# Lab notebook: a 63-residue minibinder against a Bacillales acetyltransferase

The target is a GNAT family acetyltransferase from Bacillales; the sequence shown may be one domain of it.

Target: MKIFHEVPNPREYLELRNCTKDEDMVKTALEHSIFSAIIRDDHSELIGMGRIIGDGGRFFQIVDVAVKPSEQDEEIKHMIMDEIMDFLRQNAPLGAEVLLMADVPSIPFYQTYGFHYTYPQSISLSKTL

Starting binder, the first working design: GRRARELRARIPELEPEVAVAAGPVMRSIAAGNTDKADFERLMNELIKPSQAKEKTEKLLRAE

Predicted complex (target, then binder):
Amino acid sequence: MKIFHEVPNPREYLELRNCTKDEDMVKTALEHSIFSAIIRDDHSELIGMGRIIGDGGRFFQIVDVAVKPSEQDEEIKHMIMDEIMDFLRQNAPLGAEVLLMADVPSIPFYQTYGFHYTYPQSISLSKTL
Amino acid sequence: GRRARELRARIPELEPEVAVAAGPVMRSIAAGNTDKADFERLMNELIKPSQAKEKTEKLLRAE
């Protein structure tokens, strides 16, 4: 398997994320990535991804960390996060805030990369349009 | 197979454990409890059954 610094095409993104979002919405979202890492298998199939959005200075958000289920999915997830954290170390200003929304089972995984709860100072809220 | 049936039977047992563990977290937040260590303890109790459920579902997909 091999890592690339690029966005996936919208169709393979939708397949990896197992979602029904509009391809045009996905294309727009991917085009606004500050950074994107993907992993392809030996058949060039997309098997892992992660990307960063934000303003490039103050706020960076890690989104779309997704890995195709396999015996190697933990390894792939670590490879993605290592690339993301390397990018942030090299490109994010000191004092920038890096945020993510974790599935509950994945919280300890992200804590190994230094992420902490923002509670009680703040808590995330969301609305779907 | 037999393993898939055993895994499928376990998921209904784990769903209530996740639900039971989520309640205290939500009630603590709603009560305005700002103790970070208390929040972390409650989240750890939610993480455990959530991880068990995810692992079971993942093994089932591999079957």

Every structure, contact and comparison below comes from computation, so anything said about binding is a prediction, not a measurement.

## 1. F39M

This variant changes one residue on the binder's helix 2. In the working design, F39 lays its aromatic ring against two target tyrosines, Y117 and Y119. The mutation to methionine keeps a sizeable nonpolar side chain but removes the ring.

The variant underperforms in silico, and the working design stays as it is. The model does not settle on a reliable placement for M39, so its contacts cannot be read. A likely reason is the lost aromaticity: a flexible, unringed chain may be a poorer partner for two tyrosines.

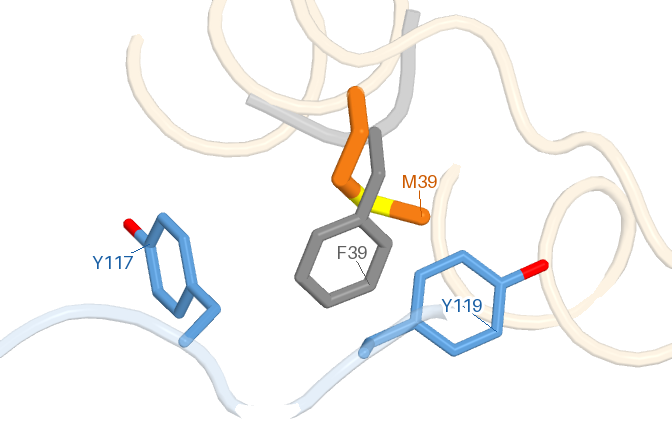
Close-up of F39M with the target's Y117 and Y119; the old side chain is gray, the new one orange and the target's residues blue. Each close-up shows one of several predicted models, with close polar atoms joined by dashes; a bond that most other predictions lack is treated as absent in the text.

## 2. I29F + S50D

Two mutations come together here. On helix 1, I29 sits against the target's Y119 and I123, and phenylalanine replaces it with a larger, aromatic group. On helix 2, the small S50 rests on the target's V104 and P105, and aspartate puts a negative charge there.

The pair underperforms in silico and is not carried forward. Neither new side chain has a trustworthy modelled position. The charge at 50 may suit nonpolar V104 and P105 badly, but the variant cannot show which mutation does the harm.

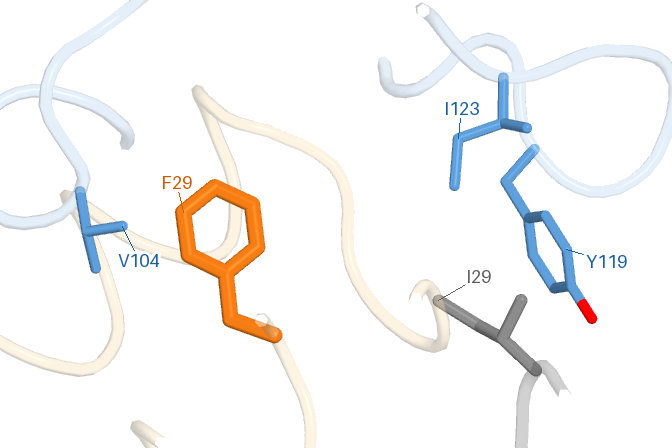
Close-up of I29F, laid onto the earlier design's pose, with the target's V104, Y119 and I123.

## 3. K36F + S50K

K36, near the start of helix 2, only grazes the target's Y117 and Y119. Phenylalanine swaps its charge for an aromatic ring beside those tyrosines. Further along the same helix, S50 again changes, this time from a small neutral residue on V104 and P105 to a long, positively charged lysine.

In silico, this variant also falls short of the working design, which is kept. The placements of F36 and K50 are both uncertain. Lysine's size and charge may be awkward beside the target's nonpolar V104 and P105, though the blame could equally lie with F36 or with the combination.

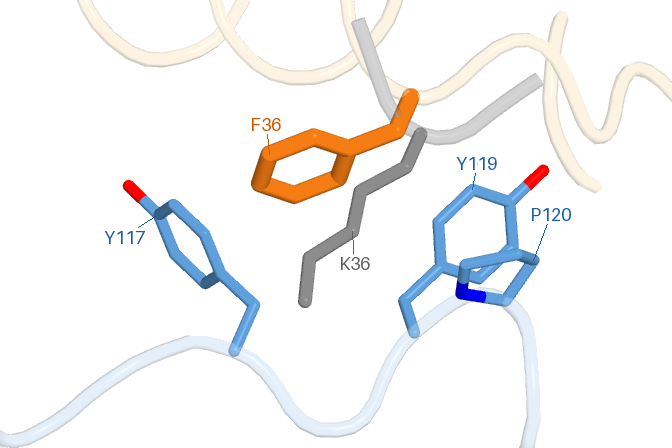
Close-up of K36F with the target's Y117, Y119 and P120.

## 4. Q51S + K58Y

Both mutations fall on helix 2. The side chain of Q51 hydrogen-bonds to the backbone of the target's P105 and also rests against that proline; serine is polar too, but much shorter. K58 forms a salt bridge with the target's D73, and tyrosine offers a ring and a hydroxyl without the positive charge.

The double variant underperforms in silico, so both original residues remain. No dependable contacts can be assigned to S51 or Y58. The likely costs are reduced reach at 51 and a missing charge partner for D73, but the two are not separated here.

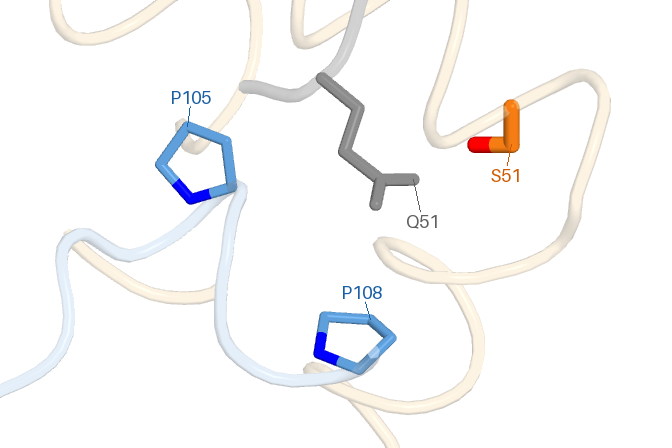
Close-up of Q51S, laid onto the earlier design's pose, with the target's P105 and P108.

## 5. G32I + S50R

G32 lies in the loop between the binder's helices and makes only slight contact with the target's Y119. Isoleucine adds a branched, nonpolar side chain where there was none. On helix 2, S50 goes from its snug place on V104 and P105 to arginine, which is long and positively charged.

This variant ranks below the working design in silico and is dropped. The modelled positions of I32 and R50 are not reliable enough to interpret. Arginine's bulk and charge may be a poor match for the nonpolar target residues near 50, but the added bulk at 32 may matter as well.

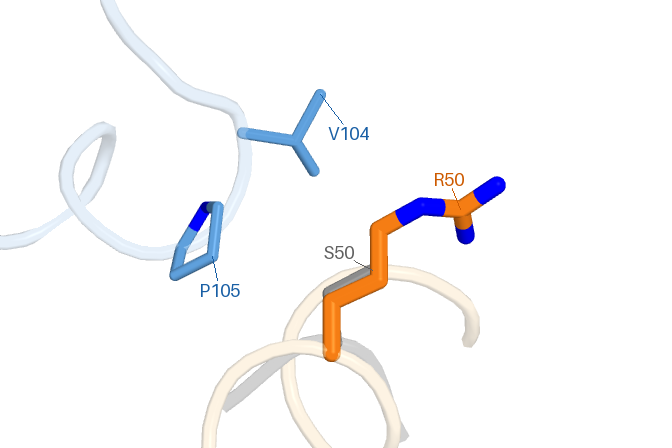
Close-up of S50R with the target's V104 and P105.

## 6. E54A

This single mutation is on helix 2, where E54 lies against the target's P105. Alanine removes the negative charge and most of the side chain, leaving a small nonpolar methyl group.

E54A underperforms in silico; glutamate stays. The pose around A54 is uncertain, so the lost contact cannot be confirmed directly. Because nothing else changes, the result does belong to this position. The simplest inference is that alanine is too short to cover the proline as the longer side chain does.

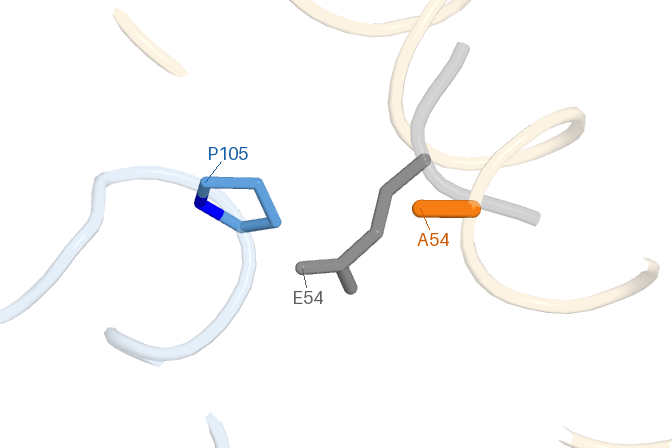
Close-up of E54A, laid onto the earlier design's pose, with the target's P105.

## 7. F39L + M43F

F39 and M43 are neighbors on the same face of helix 2. F39 contacts the target's Y117 and Y119, while M43 contacts Y117. The variant in effect moves the aromatic ring one turn along: leucine at 39, phenylalanine at 43.

The exchange underperforms in silico, and the working design is unchanged. Neither replacement is placed with confidence. An aromatic group at 43 evidently does not make up for the change at 39, perhaps because the ring is wanted where it can meet both tyrosines. M43F could also be harmful in its own right.

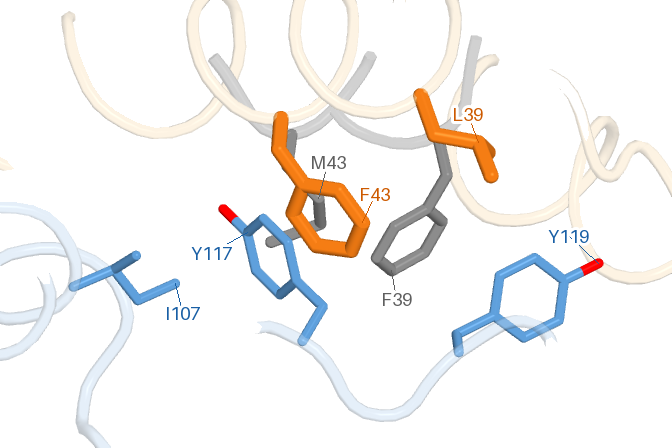
Close-up of F39L and M43F with the target's I107, Y117 and Y119.

## 8. T34I + E54I

T34, in the loop before helix 2, rests on the target's P120. E54, far along that helix, rests on P105. Both become isoleucine, so two polar residues next to target prolines turn fully nonpolar.

The variant underperforms in silico and neither mutation is kept. The model gives no firm position for I34 or I54. Greasier side chains next to prolines might sound favorable, yet these sites may need some polarity because they lie near the edge of the contact. That remains a guess, and the two effects cannot be told apart.

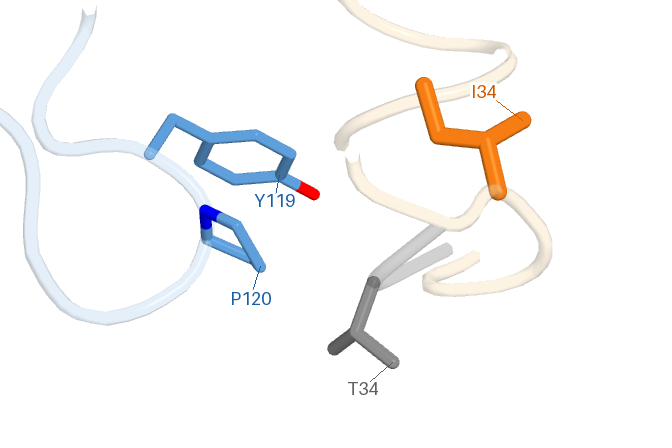
Close-up of T34I, laid onto the earlier design's pose, with the target's Y119 and P120.

## 9. P12A

P12 is on helix 1 and has no steady contact with the target. The mutation to alanine therefore tests the binder's own framework more than its binding surface.

P12A outperforms the working design in silico by a large margin and becomes the new working design. A12 makes no steady target contact either, so the interface does not directly explain the gain. A plausible reason is that alanine suits a helix, whereas proline lacks the backbone hydrogen that helices normally use for bonding.

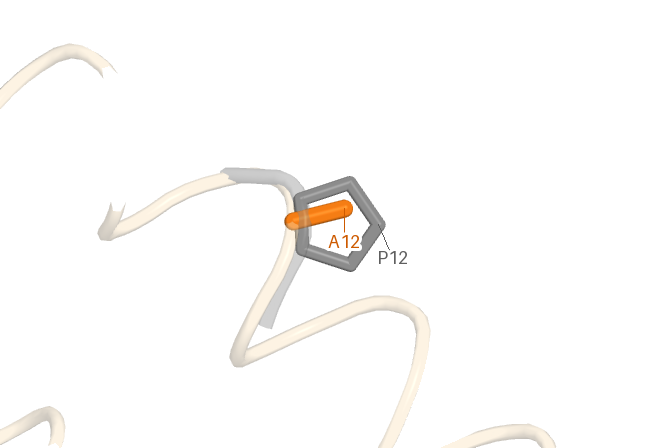
Close-up of P12A; no target residue is close enough to be drawn.

## 10. A19P

Another helix 1 residue away from the target, A19 makes no steady contact. Here the change runs the other way, from alanine to proline, in a design that now carries A12.

In silico the variant is about level with the working design, which is retained. P19 also stays clear of the target. The contacts do not explain why proline is tolerated here, and the result warns against turning the previous one into a rule for every helix position.

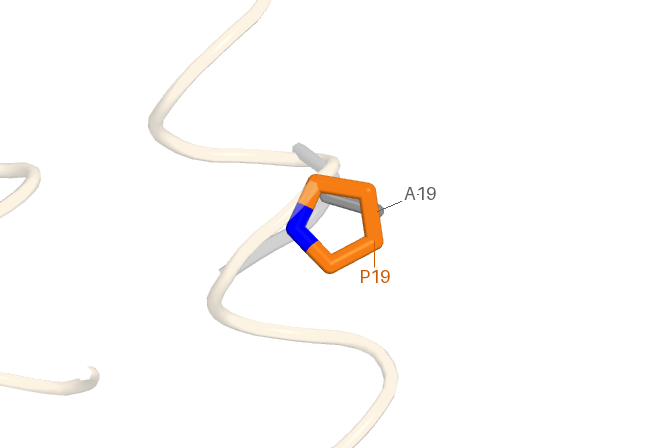
Close-up of A19P; no target residue is close enough to be drawn.

## 11. M43A + I47T

These two helix 2 residues sit one turn apart. M43 contacts the target's Y117, and I47 covers I107 and P108. Alanine shortens the first side chain sharply; threonine makes the second smaller and partly polar.

The pair underperforms in silico by a wide margin, so M43 and I47 stay. Contacts for A43 and T47 cannot be assigned reliably. Losing nonpolar bulk at two adjacent sites is the probable cause, though how much each contributes is unknown.

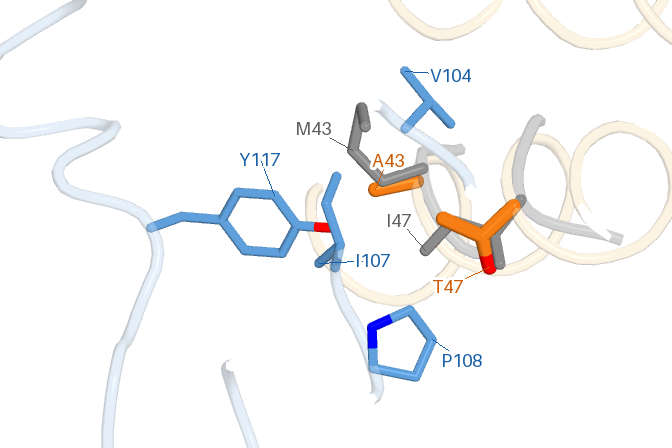
Close-up of I47T and M43A with the target's V104, I107, P108 and Y117.

## 12. N33T + K36R

N33, in the loop, uses its backbone to hydrogen-bond to the target's Y119. K36, on helix 2, now rests against P120. Threonine changes the loop residue, while arginine preserves the positive charge at 36 with a different polar end group.

The variant underperforms in silico and is set aside. R36 gains hydrogen bonds from its side chain to the backbone of the target's Y117 and to Q121, but T33 has no steady target contact. The loss at 33 may outweigh the new bonds at 36, so extra hydrogen bonds alone do not guarantee a better prediction.

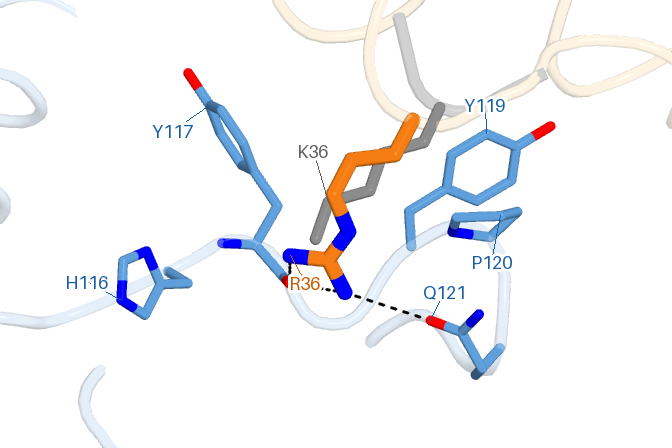
Close-up of K36R with the target's H116, Y117, Y119, P120 and Q121.

## 13. N44D + E54Q

N44 is on helix 2 without a steady target contact, and aspartate gives it a negative charge. E54 still lies on the target's P105; glutamine has nearly the same size and remains polar, but is neutral.

Together they outperform the working design in silico, and both are carried forward. D44 remains out of contact. Q54 keeps its place on P105 and gains a hydrogen bond to the target's D103, while the unchanged K58 gains one to the backbone of S70. Removing a negative charge near acidic D103 may help, although N44D could share the credit.

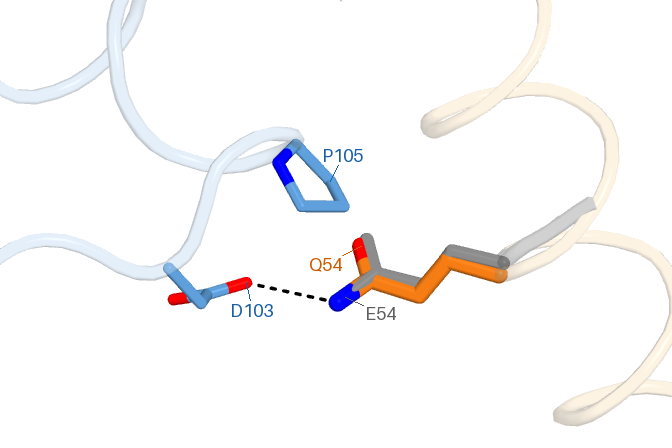
Close-up of E54Q with the target's D103 and P105.

## 14. P24A + R61Y

P24, on helix 1, has no steady target contact and becomes alanine. R61, near the end of helix 2, lies against the target's P69 and becomes tyrosine, trading a positive charge for an aromatic ring.

This variant also outperforms in silico, and both mutations join the working design. A24 stays off the target, and Y61 still covers P69. The hydrogen bond from Q54 to D103 disappears, so that bond is not essential to the improved ranking. An aromatic ring is a reasonable partner for proline, but P24A may be responsible for some or all of the gain.

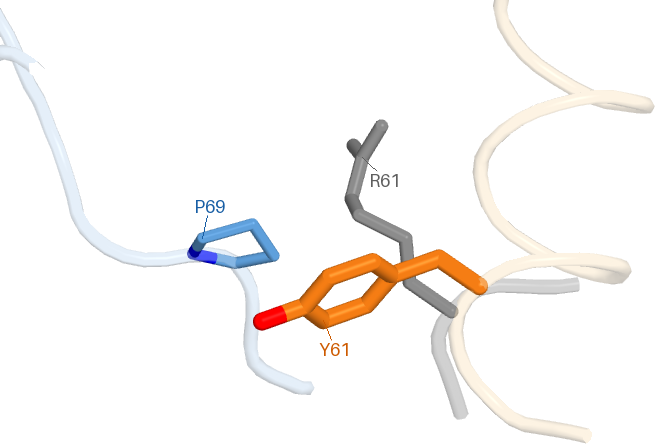
Close-up of R61Y with the target's P69.

## 15. S50Q + K58H

S50 still sits on the target's V104 and P105, and glutamine is a longer, neutral replacement. K58 now bridges to D73 and hydrogen-bonds to the backbone of S70; histidine is shorter and less reliably charged.

The variant underperforms in silico by a wide margin. Q50 keeps both of its contacts, but H58 has no steady one, and Y61 also loses P69. The loss of lysine's reach and dependable charge is the likeliest reason, with a contribution from S50Q still possible.

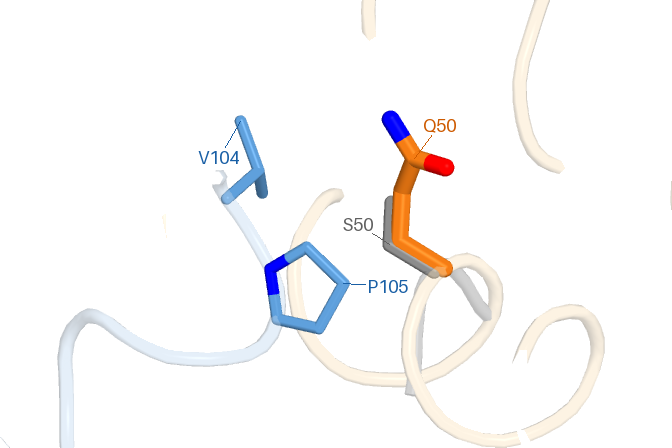
Close-up of S50Q with the target's V104 and P105.

## 16. F39W + E40M

F39 remains against the target's Y117 and Y119, and its helix 2 neighbor E40 touches Y117. Tryptophan keeps aromaticity at 39 but is larger; methionine removes the negative charge at 40.

The pair falls far below the working design in silico, and F39 and E40 remain. Neither new residue has a dependable pose. Tryptophan may be too large for the space phenylalanine fills, but the change at 40 prevents a firm conclusion.

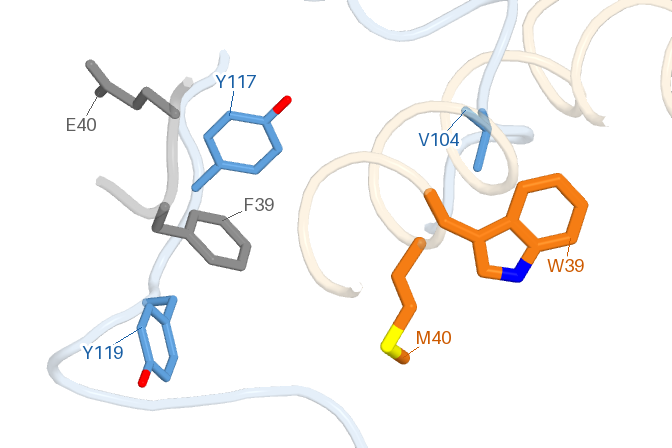
Close-up of F39W and E40M, laid onto the earlier design's pose, with the target's V104, Y117 and Y119.

## 17. L46K

L46, on helix 2, places a nonpolar side chain on the target's V104. Lysine is long enough to reach the same residue but ends in a positive charge.

This single mutation underperforms in silico by a wide margin. K46 still contacts V104, so the contact survives while the chemistry changes. The probable problem is a charged group in a spot that favors a nonpolar one.

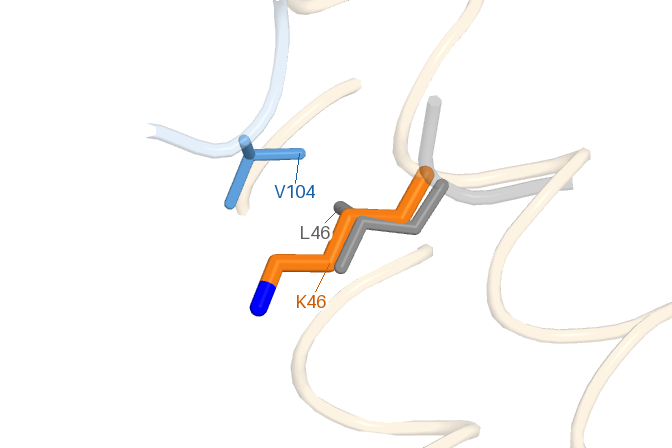
Close-up of L46K with the target's V104.

## 18. F39L

Leucine returns at helix 2 position 39, now without any partner mutation. F39 contacts the target's Y117 and Y119; leucine is nonpolar but smaller and has no ring.

Alone, F39L underperforms in silico by a wide margin. L39 keeps Y119 but loses Y117. The result fits the idea that this site needs phenylalanine's breadth and aromatic character, not just any greasy side chain.

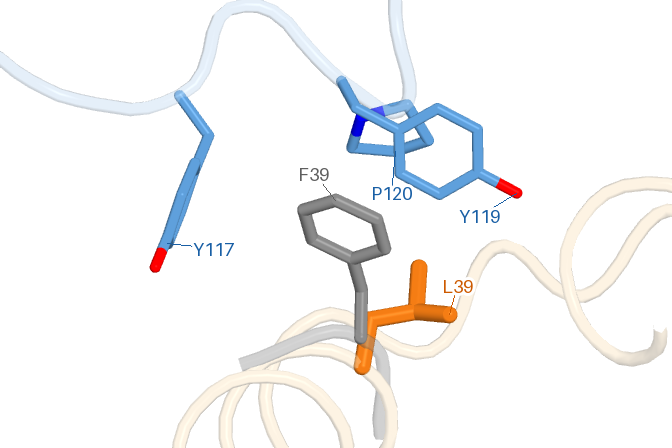
Close-up of F39L with the target's Y117, Y119 and P120.

## 19. I47M + K58A

I47 covers the target's I107 and P108, and methionine is a more flexible nonpolar substitute. K58 holds D73 by a salt bridge and the backbone of S70 by a hydrogen bond; alanine can do neither.

The variant underperforms in silico by a wide margin, and the working design stands. M47 and A58 lack reliable poses. Removing lysine's charge and reach is a likely cause, but the altered shape at 47 may add to it.

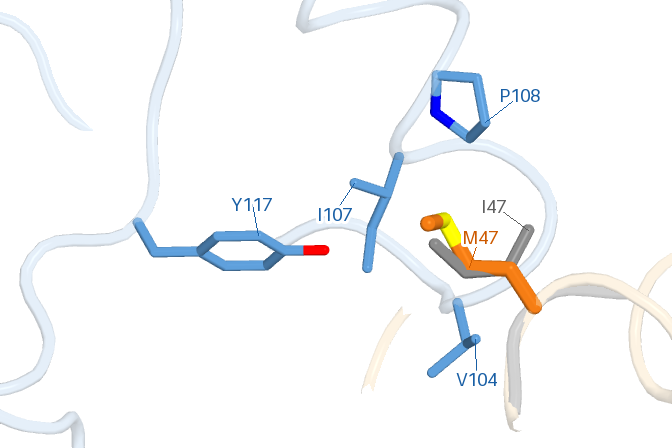
Close-up of I47M with the target's V104, I107, P108 and Y117.

## The final design

The best design overall is the one reached with P24A + R61Y. It carries P12A, P24A, N44D, E54Q and R61Y, and it far outperforms the starting binder in silico, with a confidently modelled interface.

Final binder: GRRARELRARIAELEPEVAVAAGAVMRSIAAGNTDKADFERLMDELIKPSQAKQKTEKLLYAE

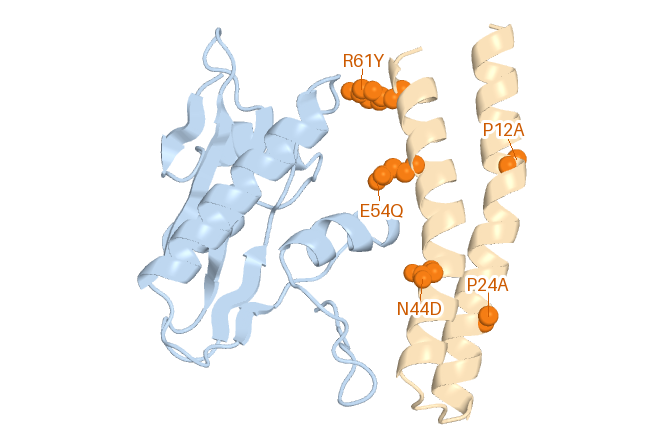
The whole final complex, with the target pale blue, the binder pale orange and the side chains that differ from the start shown as orange spheres.

## What this target wants from a binder

The predictions favor a binder whose helix 2 carries most of the interface. At 39 they favor phenylalanine against the target's Y117 and Y119: methionine and leucine each fail alone, while tryptophan was tried only with another change. At 46, a nonpolar leucine suits V104, and lysine is to be avoided. M43 and I47 appear to supply useful nonpolar bulk against Y117, I107 and P108, although their replacements were always tested in pairs.

Toward the end of the helix, polar reach matters more. Keeping Q51 on P105 and lysine at 58, near D73 and S70, is the safer choice; every replacement at 58 accompanied a poorer prediction, but never alone. At 54, alanine is too little, while neutral glutamine appears in a better pair. Tyrosine at 61 is a promising cover for P69, with the same caution about shared credit.

Small S50 is best left alone beside V104 and P105, since charged or larger substitutes appeared only in weaker variants. In the loop, N33's backbone bond to Y119 and T34's contact with P120 also look worth preserving. Away from the target, P12A shows that a residue outside the interface can strongly affect the prediction, while A19P shows that such effects depend on position.